User: The target is a YbgC/FadM family acyl-CoA thioesterase from Alphaproteobacteria.

Target sequence: MEADAEAGQRGREEHAFPVRIYYEDTDAGGIVYHAAYLRFAERARTELLRQLGYSNRCIAFAVVDCTVRYRRPARLDDALEVRTRPVEVGGATLSLAQSIWRAGELLVTLRIRIASLGDNGRPRRLPARLRHDFAQLQGEMGEG

Starting nanobody, numbered sequentially: EVQLVESGGGLVQAGGSLRLSCVASGITLGNFNWAWYRQPPGNERDWVATILGSIKRFADSVKGRFTVSRDNAKNTLYLQMNSLEPEDTATYYCWDGSNKIWGQGTLVTVSS

In silico complex, binder last:
């Protein structure tokens, strides 16, 4: 019986996207506007999809619903990390858990459901490859 | 200090092959957010390939000719480039998106 030194951390690996806070993200007091976190989360999702080979040219997404919990504010000049993992892969929708961190400190959590859109702007089934990819990531990232 | 060091570039004839390596130091190579990019002379840096968990994806221009792999014991990411064409000439970079770290690059020149 041998302990795996990395077994306890395997389920914590998620896609990571760095964000630096600039003045445009903040109010007059240097606190990040609540809506800015939604933009950071969107950038992270866009980059994840691009790195999987899915461009906006081929697939369009719309947010169906989003729950955001603001725990602590980010401030001007903060370096943040947006982490993303899939939590449910449906036929036409993908549900993601996202979290925004300043180093080891959790600032914001998001639960987001997005839908694949067809050419007419109506929901379409996710491409089979995309559904497979996200189901595979969900299993490899673990604890959703 | 976190560093990414690419190697394996050089001059090769069209149709040939090269294997690039990217050795990470100062971090353990994770499963996510790793990619290869390239910058042709006088042009922007273009995405080439991604390893994300067990998923591997490639730009259309290299699909079927390039493969990626990793060796976690050696903390190393690889790009195997086959059937090279002159338009593959570029400086190749590995990218760690989590730390916003580029390697210094390795030049690949494909002659016709």
């Amino acid at each position: 019986m041998e302990a795996d030194a990395e077994a306890g951390q395997r389920g914590r690996e998620e896609h990571a996207f760095p964000v630096r806070i600039y003045y445009e993200d903040t109010d007059a007091g240097g606190i990040v506007y609540h809506a800015a976190y939604l933009r950071f989360a969107e950038r992270a999702r866009t980059e994840l999809l691009r790195q999987l080979g899915y461009s906006n040219r081929c697939i369009a997404f719309a947010v169906v619903d989003c729950t955001v919990r603001y725990r602590r504010p980010a401030r001007l000049d903060d370096a943040l990390e947006v982490r993303t993992r899939p939590v449910e892969v449906g036929g036409a929708t993908l549900s993601l858990a996202q979290s925004i961190w300043r180093a080891g400190e959790l600032l914001v959590t998001l639960r987001i459901r997005i839908a694949s859109l067809g050419d007419n702007g109506r929901p379409r089934r996710l491409p089979a490859r995309l559904r497979h990819d996200f189901a595979q990531l969900q299993g490899e990232m673990g604890e959703g | 200090e976190v560093q990414l060091v690419e190697s394996g570039g050089g001059l090769v004839q069209a149709g040939g092959s090269l294997r690039l390596s990217c050795v990470a130091s100062g971090i353990t190579l994770g499963n996510f957010n790793w990619a290869w990019y390239r910058q042709p002379p006088g042009n922007e840096r273009d995405w080439v390939a991604t390893i994300l968990g067990s998923i591997k994806r490639f730009a259309d221009s290299v699909k079927g000719r390039f493969t990626v792999s990793r060796d976690n014991a050696k903390n190393t990411l690889y790009l195997q480039m086959n059937s090279l064409e002159p338009e593959d000439t570029a400086t190749y970079y590995c990218w760690d998106g989590s730390n916003k770290i580029w390697g210094q690059g390795t030049l690949v020149t494909v002659s016709s």

Advisor: All structures and binding changes here are computed predictions, not measurements.

User: Is N31R+L52V predicted to be a stronger binder, a weaker one, or no different?

Advisor: Stronger. The starting nanobody cannot be placed reliably, but this variant can. In CDR1, R31 forms a salt bridge with target E81, while in CDR2, V52 nestles against the target's hydrophobic L52 and L137. Either substitution could be responsible. This becomes the reference, the best design so far, on which new variants build.

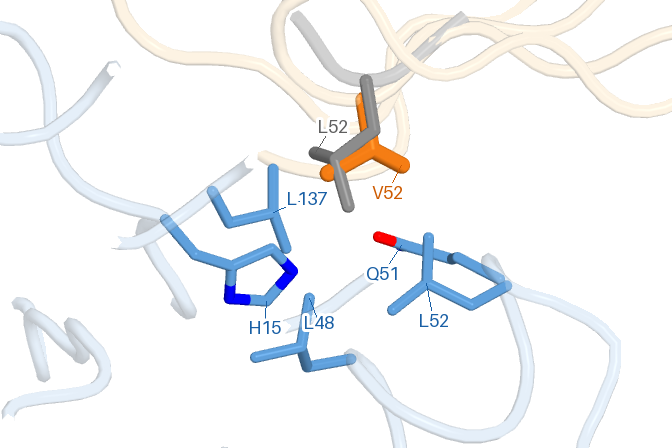
L52V beside target H15, L48, Q51, L52 and L137, with old side chains gray, new ones orange and target residues blue. Each close-up shows one of several predicted models, with close polar atoms joined by dashes; a bond that most other predictions lack is treated as absent in the text.

User: How does R31T+I55L change predicted binding?

Advisor: It erodes it, leaving no dependable pose. Threonine cannot keep R31's salt bridge, and leucine's different branching may fit poorly where I55 meets target L52, D133, Q136 and L137.

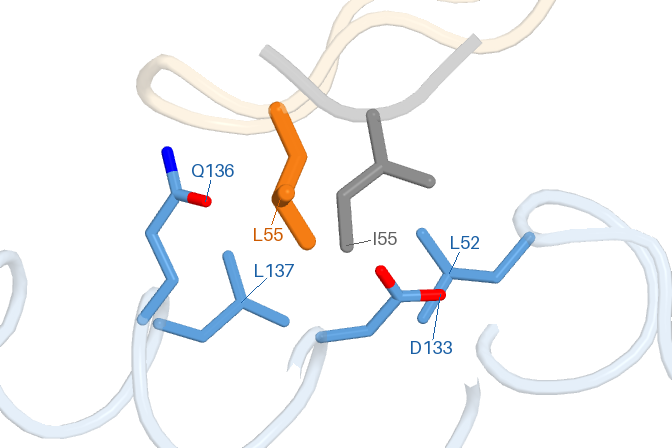
I55L near target L52, D133, Q136 and L137.

User: Is binding expected to get better or worse with N33Y+T50S?

Advisor: Worse, most likely, and the placement becomes uncertain. In the reference, N33 hydrogen-bonds to target H15 and the A16 backbone, while T50 grazes Q51. Tyrosine may be too bulky for asparagine's role, though its effect isn't isolated.

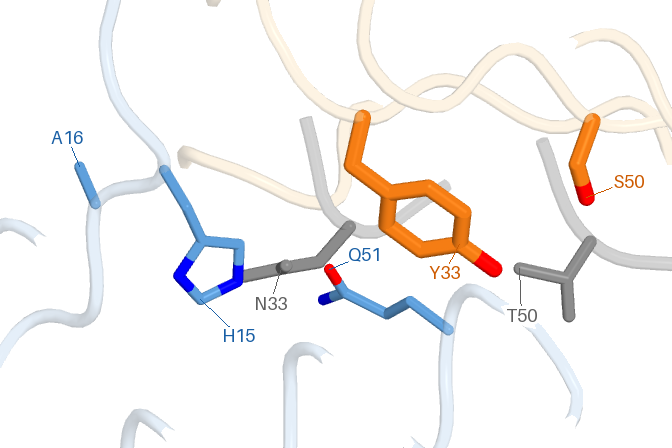
N33Y+T50S near target H15, A16 and Q51.

User: Where does R31N+F32V+R57K fall: stronger, weaker or unchanged?

Advisor: Weaker, by prediction, with no reliable pose. It removes R31's salt bridge and F32's ring, which rests against target E13 and M141. Lysine keeps R57's charge but may not reproduce both its salt bridge to target D133 and its hydrogen bond to the L52 backbone.

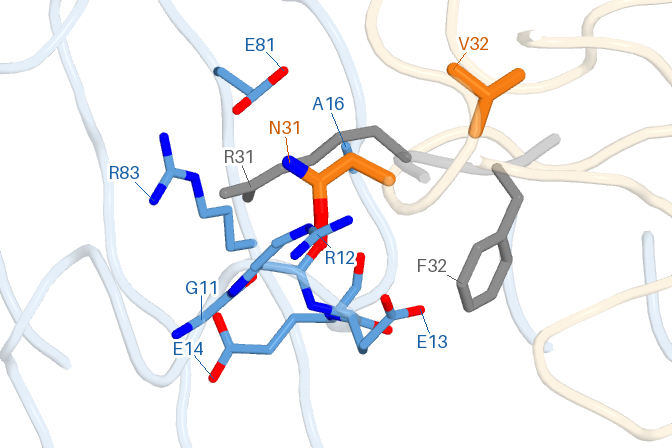
R31N and F32V near target E13, E14, A16 and E81.

User: What does G30N+G53A+S54T do?

Advisor: It lowers predicted binding and leaves the pose in doubt. Binder G30 brushes target E13, G53 lies by L137 and E140, and S54 hydrogen-bonds to Q136 and E140. Extra bulk might crowd CDR2 against that helix, but no single substitution can be blamed.

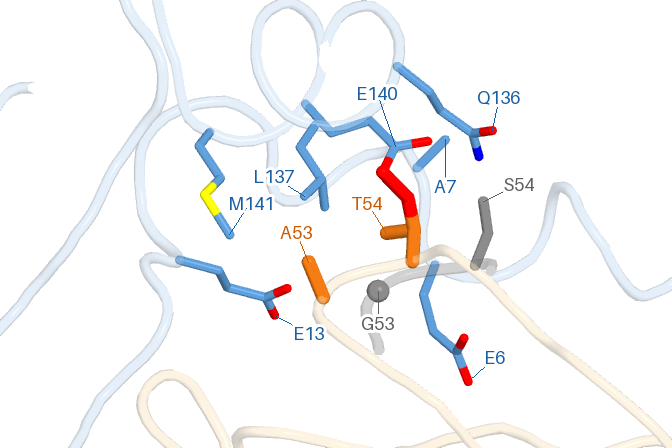
S54T and G53A near target Q136, L137, E140 and M141.

User: Is F32L+R57Y predicted to bind better or worse?

Advisor: Far worse, most likely, with no trustworthy placement. Leucine lacks F32's broad aromatic face, and tyrosine cannot replace R57's salt bridge to target D133. Either loss could matter.

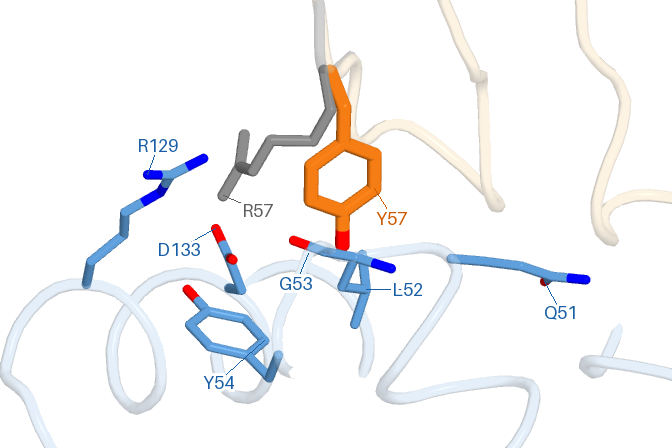
R57Y, overlaid on the earlier design's pose, near target L52, R129 and D133.

User: How would you class K56T+S98A+N99R?

Advisor: As a much stronger predicted binder, and the new reference. In CDR3, S98 only skims target A16 and P18, whereas A98 sits against A16, a plausible match of small nonpolar groups. Binder positions 56 and 99 make no lasting contact before or after. R31 trades target E81 for contacts with E13, including a backbone hydrogen bond, and F32 reaches L137. The credit belongs to the trio.

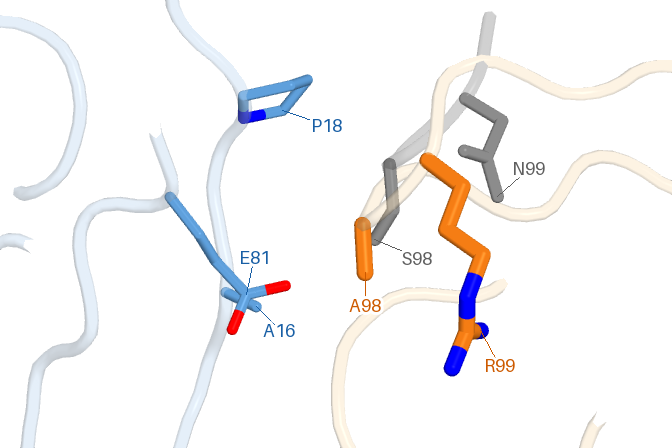
S98A and N99R near target A16, P18 and E81.

User: What is the effect of G30N alone?

Advisor: It boosts predicted binding and is carried forward. Where glycine merely brushes target E13, asparagine's amide hydrogen-bonds to the E14 backbone. R31 also gains a salt bridge with E13 and a hydrogen bond to the E140 backbone. The earlier setback involving G30N may therefore stem from G53A or S54T, although the background differs.

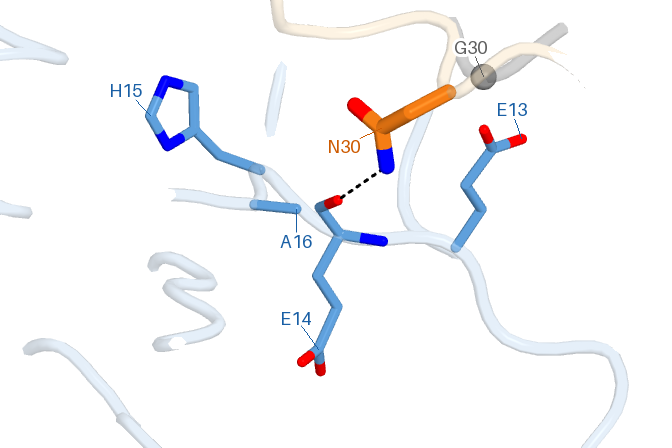
G30N near target E13, E14, H15 and A16.

User: Better or worse with R99L?

Advisor: Binding is expected to be far worse. R99 only grazes target P18, and leucine makes no stable contact. R31 also loses its backbone-involving hydrogen bonds with target E13 and E140. So faint a direct contact doesn't explain the drop, which may be indirect.

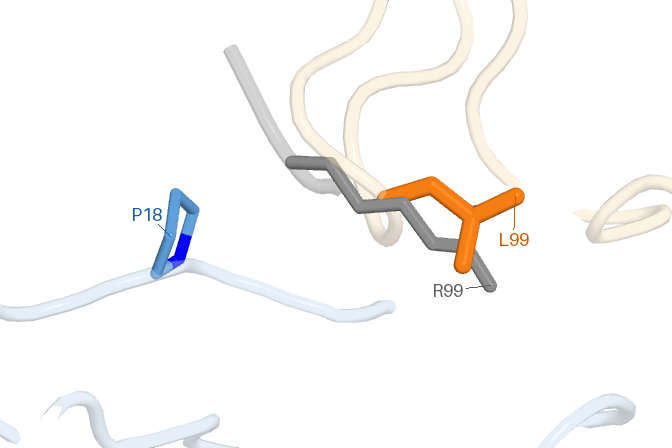
R99L near target P18.

User: Stronger, weaker or unchanged for L29S?

Advisor: Weaker, the prediction says. L29 lightly touches target E13, and serine loses that contact. N30's hydrogen bond to target E14 disappears, as do R31's to E13 and E140, suggesting that leucine helps hold CDR1 in shape.

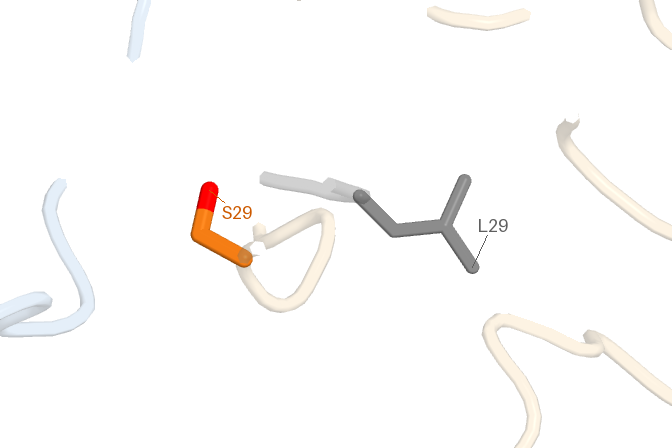
L29S, with the old binder overlaid on the new pose and no target residue close enough to draw.

User: How does I51N+V52P affect binding?

Advisor: It sharply erodes predicted binding. I51's light contact with target Q51 vanishes, and proline only skims Q51, L52 and L137, which V52 fits against. Binder A98 also loses its packing with target A16. Proline's constrained backbone or the polar asparagine could be distorting CDR2.

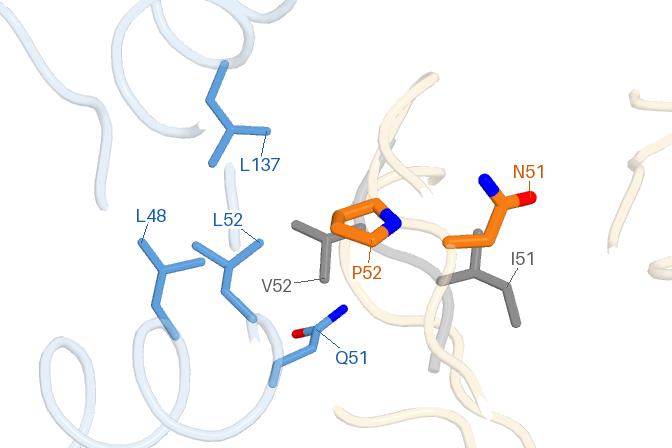
V52P and I51N near target L48, Q51, L52 and L137.

User: Does predicted binding improve or worsen with R57L?

Advisor: It most likely gets much worse. R57 lies against target L52, hydrogen-bonds to its backbone and pairs with D133. Leucine makes only glancing contacts with Q51, L52, G53 and R129. Arginine's polar bonds apparently outweigh any repulsion from the nearby target R129.

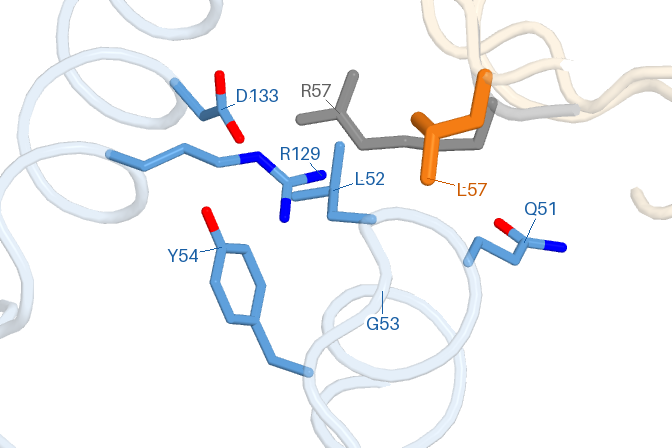
R57L near target Q51, L52, G53, R129 and D133.

User: Which category fits A98G?

Advisor: A far weaker binder, as modelled. Without alanine's methyl group, the packing against target A16 gives way to faint contacts with A16, P18 and E81. R31 loses its hold on target E13, which pairs with binder R70 instead. That methyl seems to help seat the whole nanobody, though glycine's flexibility may also contribute.

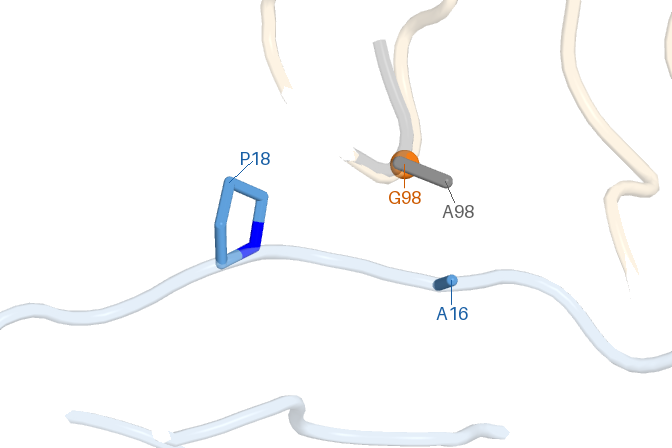
A98G near target A16 and P18.

User: What happens with L29R?

Advisor: Predicted binding declines. Leucine's light touch on target E13 is replaced by a positive charge close to target R83. N30 leaves the E14 backbone for E81 and R83, while R31 loses its E13 packing and E140 hydrogen bond. Repulsion may contribute, but since serine also does worse, losing leucine's support is the simpler inference.

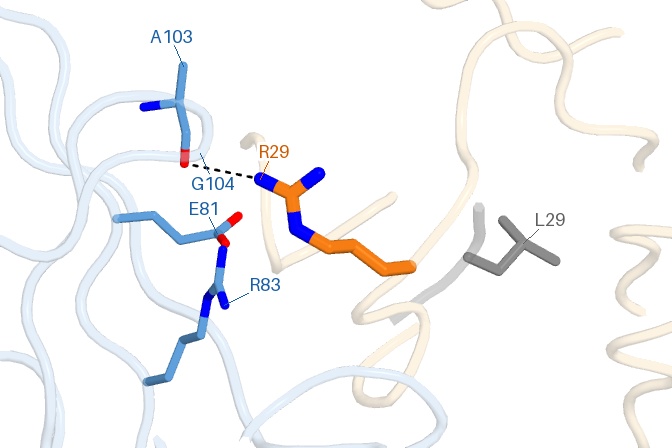
L29R near target E81 and R83, with the old binder overlaid on the new pose.

User: Is N30T+R57N expected to bind better or worse?

Advisor: Far worse, in all likelihood. T30 only brushes target E14, losing the hydrogen bond. N57 hydrogen-bonds to target R129 and the Q51 and L52 backbones, but gives up the D133 salt bridge. R31's bond to E140 and I55's packing with Q136 also go. This fits a need for positive charge at 57, though both substitutions may contribute.

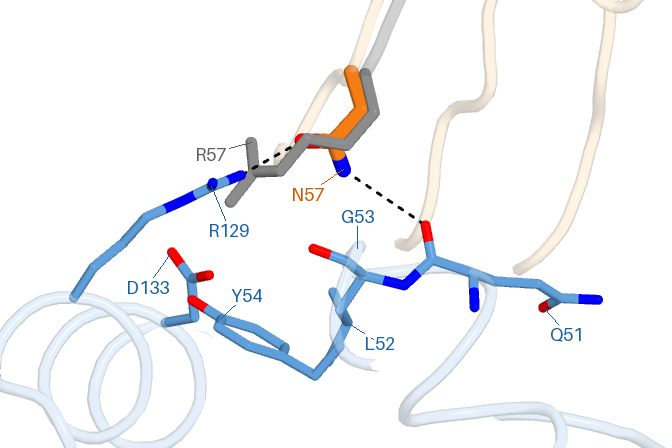
R57N near target Q51, L52, R129 and D133.

User: Is W34T stronger, weaker or the same?

Advisor: Stronger in the prediction, so it becomes the reference. Tryptophan and threonine both make only marginal contact with target Q51, and R31's bond to E140 and I55's packing with Q136 are lost. The contacts don't explain the gain.

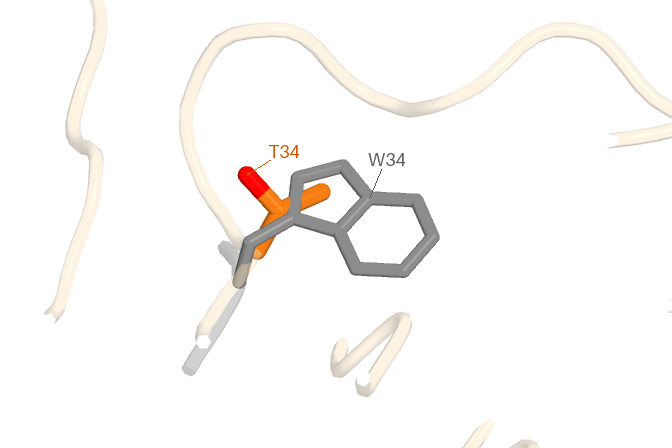
W34T, with no target residue close enough to draw.

User: Which design is best overall, and what does this target want?

Advisor: The best carries G30N+N31R+W34T+L52V+K56T+S98A+N99R. It has a confidently modelled interface and is predicted to bind far better than the start.

Final sequence: EVQLVESGGGLVQAGGSLRLSCVASGITLNRFNTAWYRQPPGNERDWVATIVGSITRFADSVKGRFTVSRDNAKNTLYLQMNSLEPEDTATYYCWDGARKIWGQGTLVTVSS

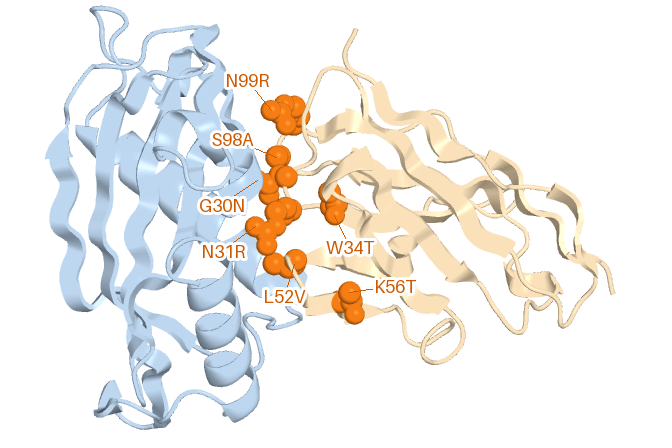
The final complex, with the target pale blue, the binder pale orange and side chains that differ from the start as orange spheres.

The predictions favor a nanobody that spans the target's E13–P18 stretch and the helices bearing L52 and L137. Along that stretch, binder N30 and N33 offer compact amides to the backbone of target E14 and A16, A98 sets a methyl against A16, and K100 rests on P18. F32's aromatic ring links target E13–H15 with L137, E140 and M141.

On the helices, branched hydrophobic V52 and I55 cover target L52 and L137, T50 meets Q51, and the small hydroxyl-bearing S54 bonds to Q136 and E140. Position 57 favors arginine, which reaches both target D133 and the L52 backbone. Support for N33, F32, T50, V52, S54 and I55 comes from contacts and combined substitutions, so their individual importance is less certain.

The predictions also favor L29, T34 and R99 despite little direct contact, and R31 is retained though its partners shift. They disfavor serine or arginine at 29, glycine at 98, leucine at 57 or 99, and N51 combined with P52.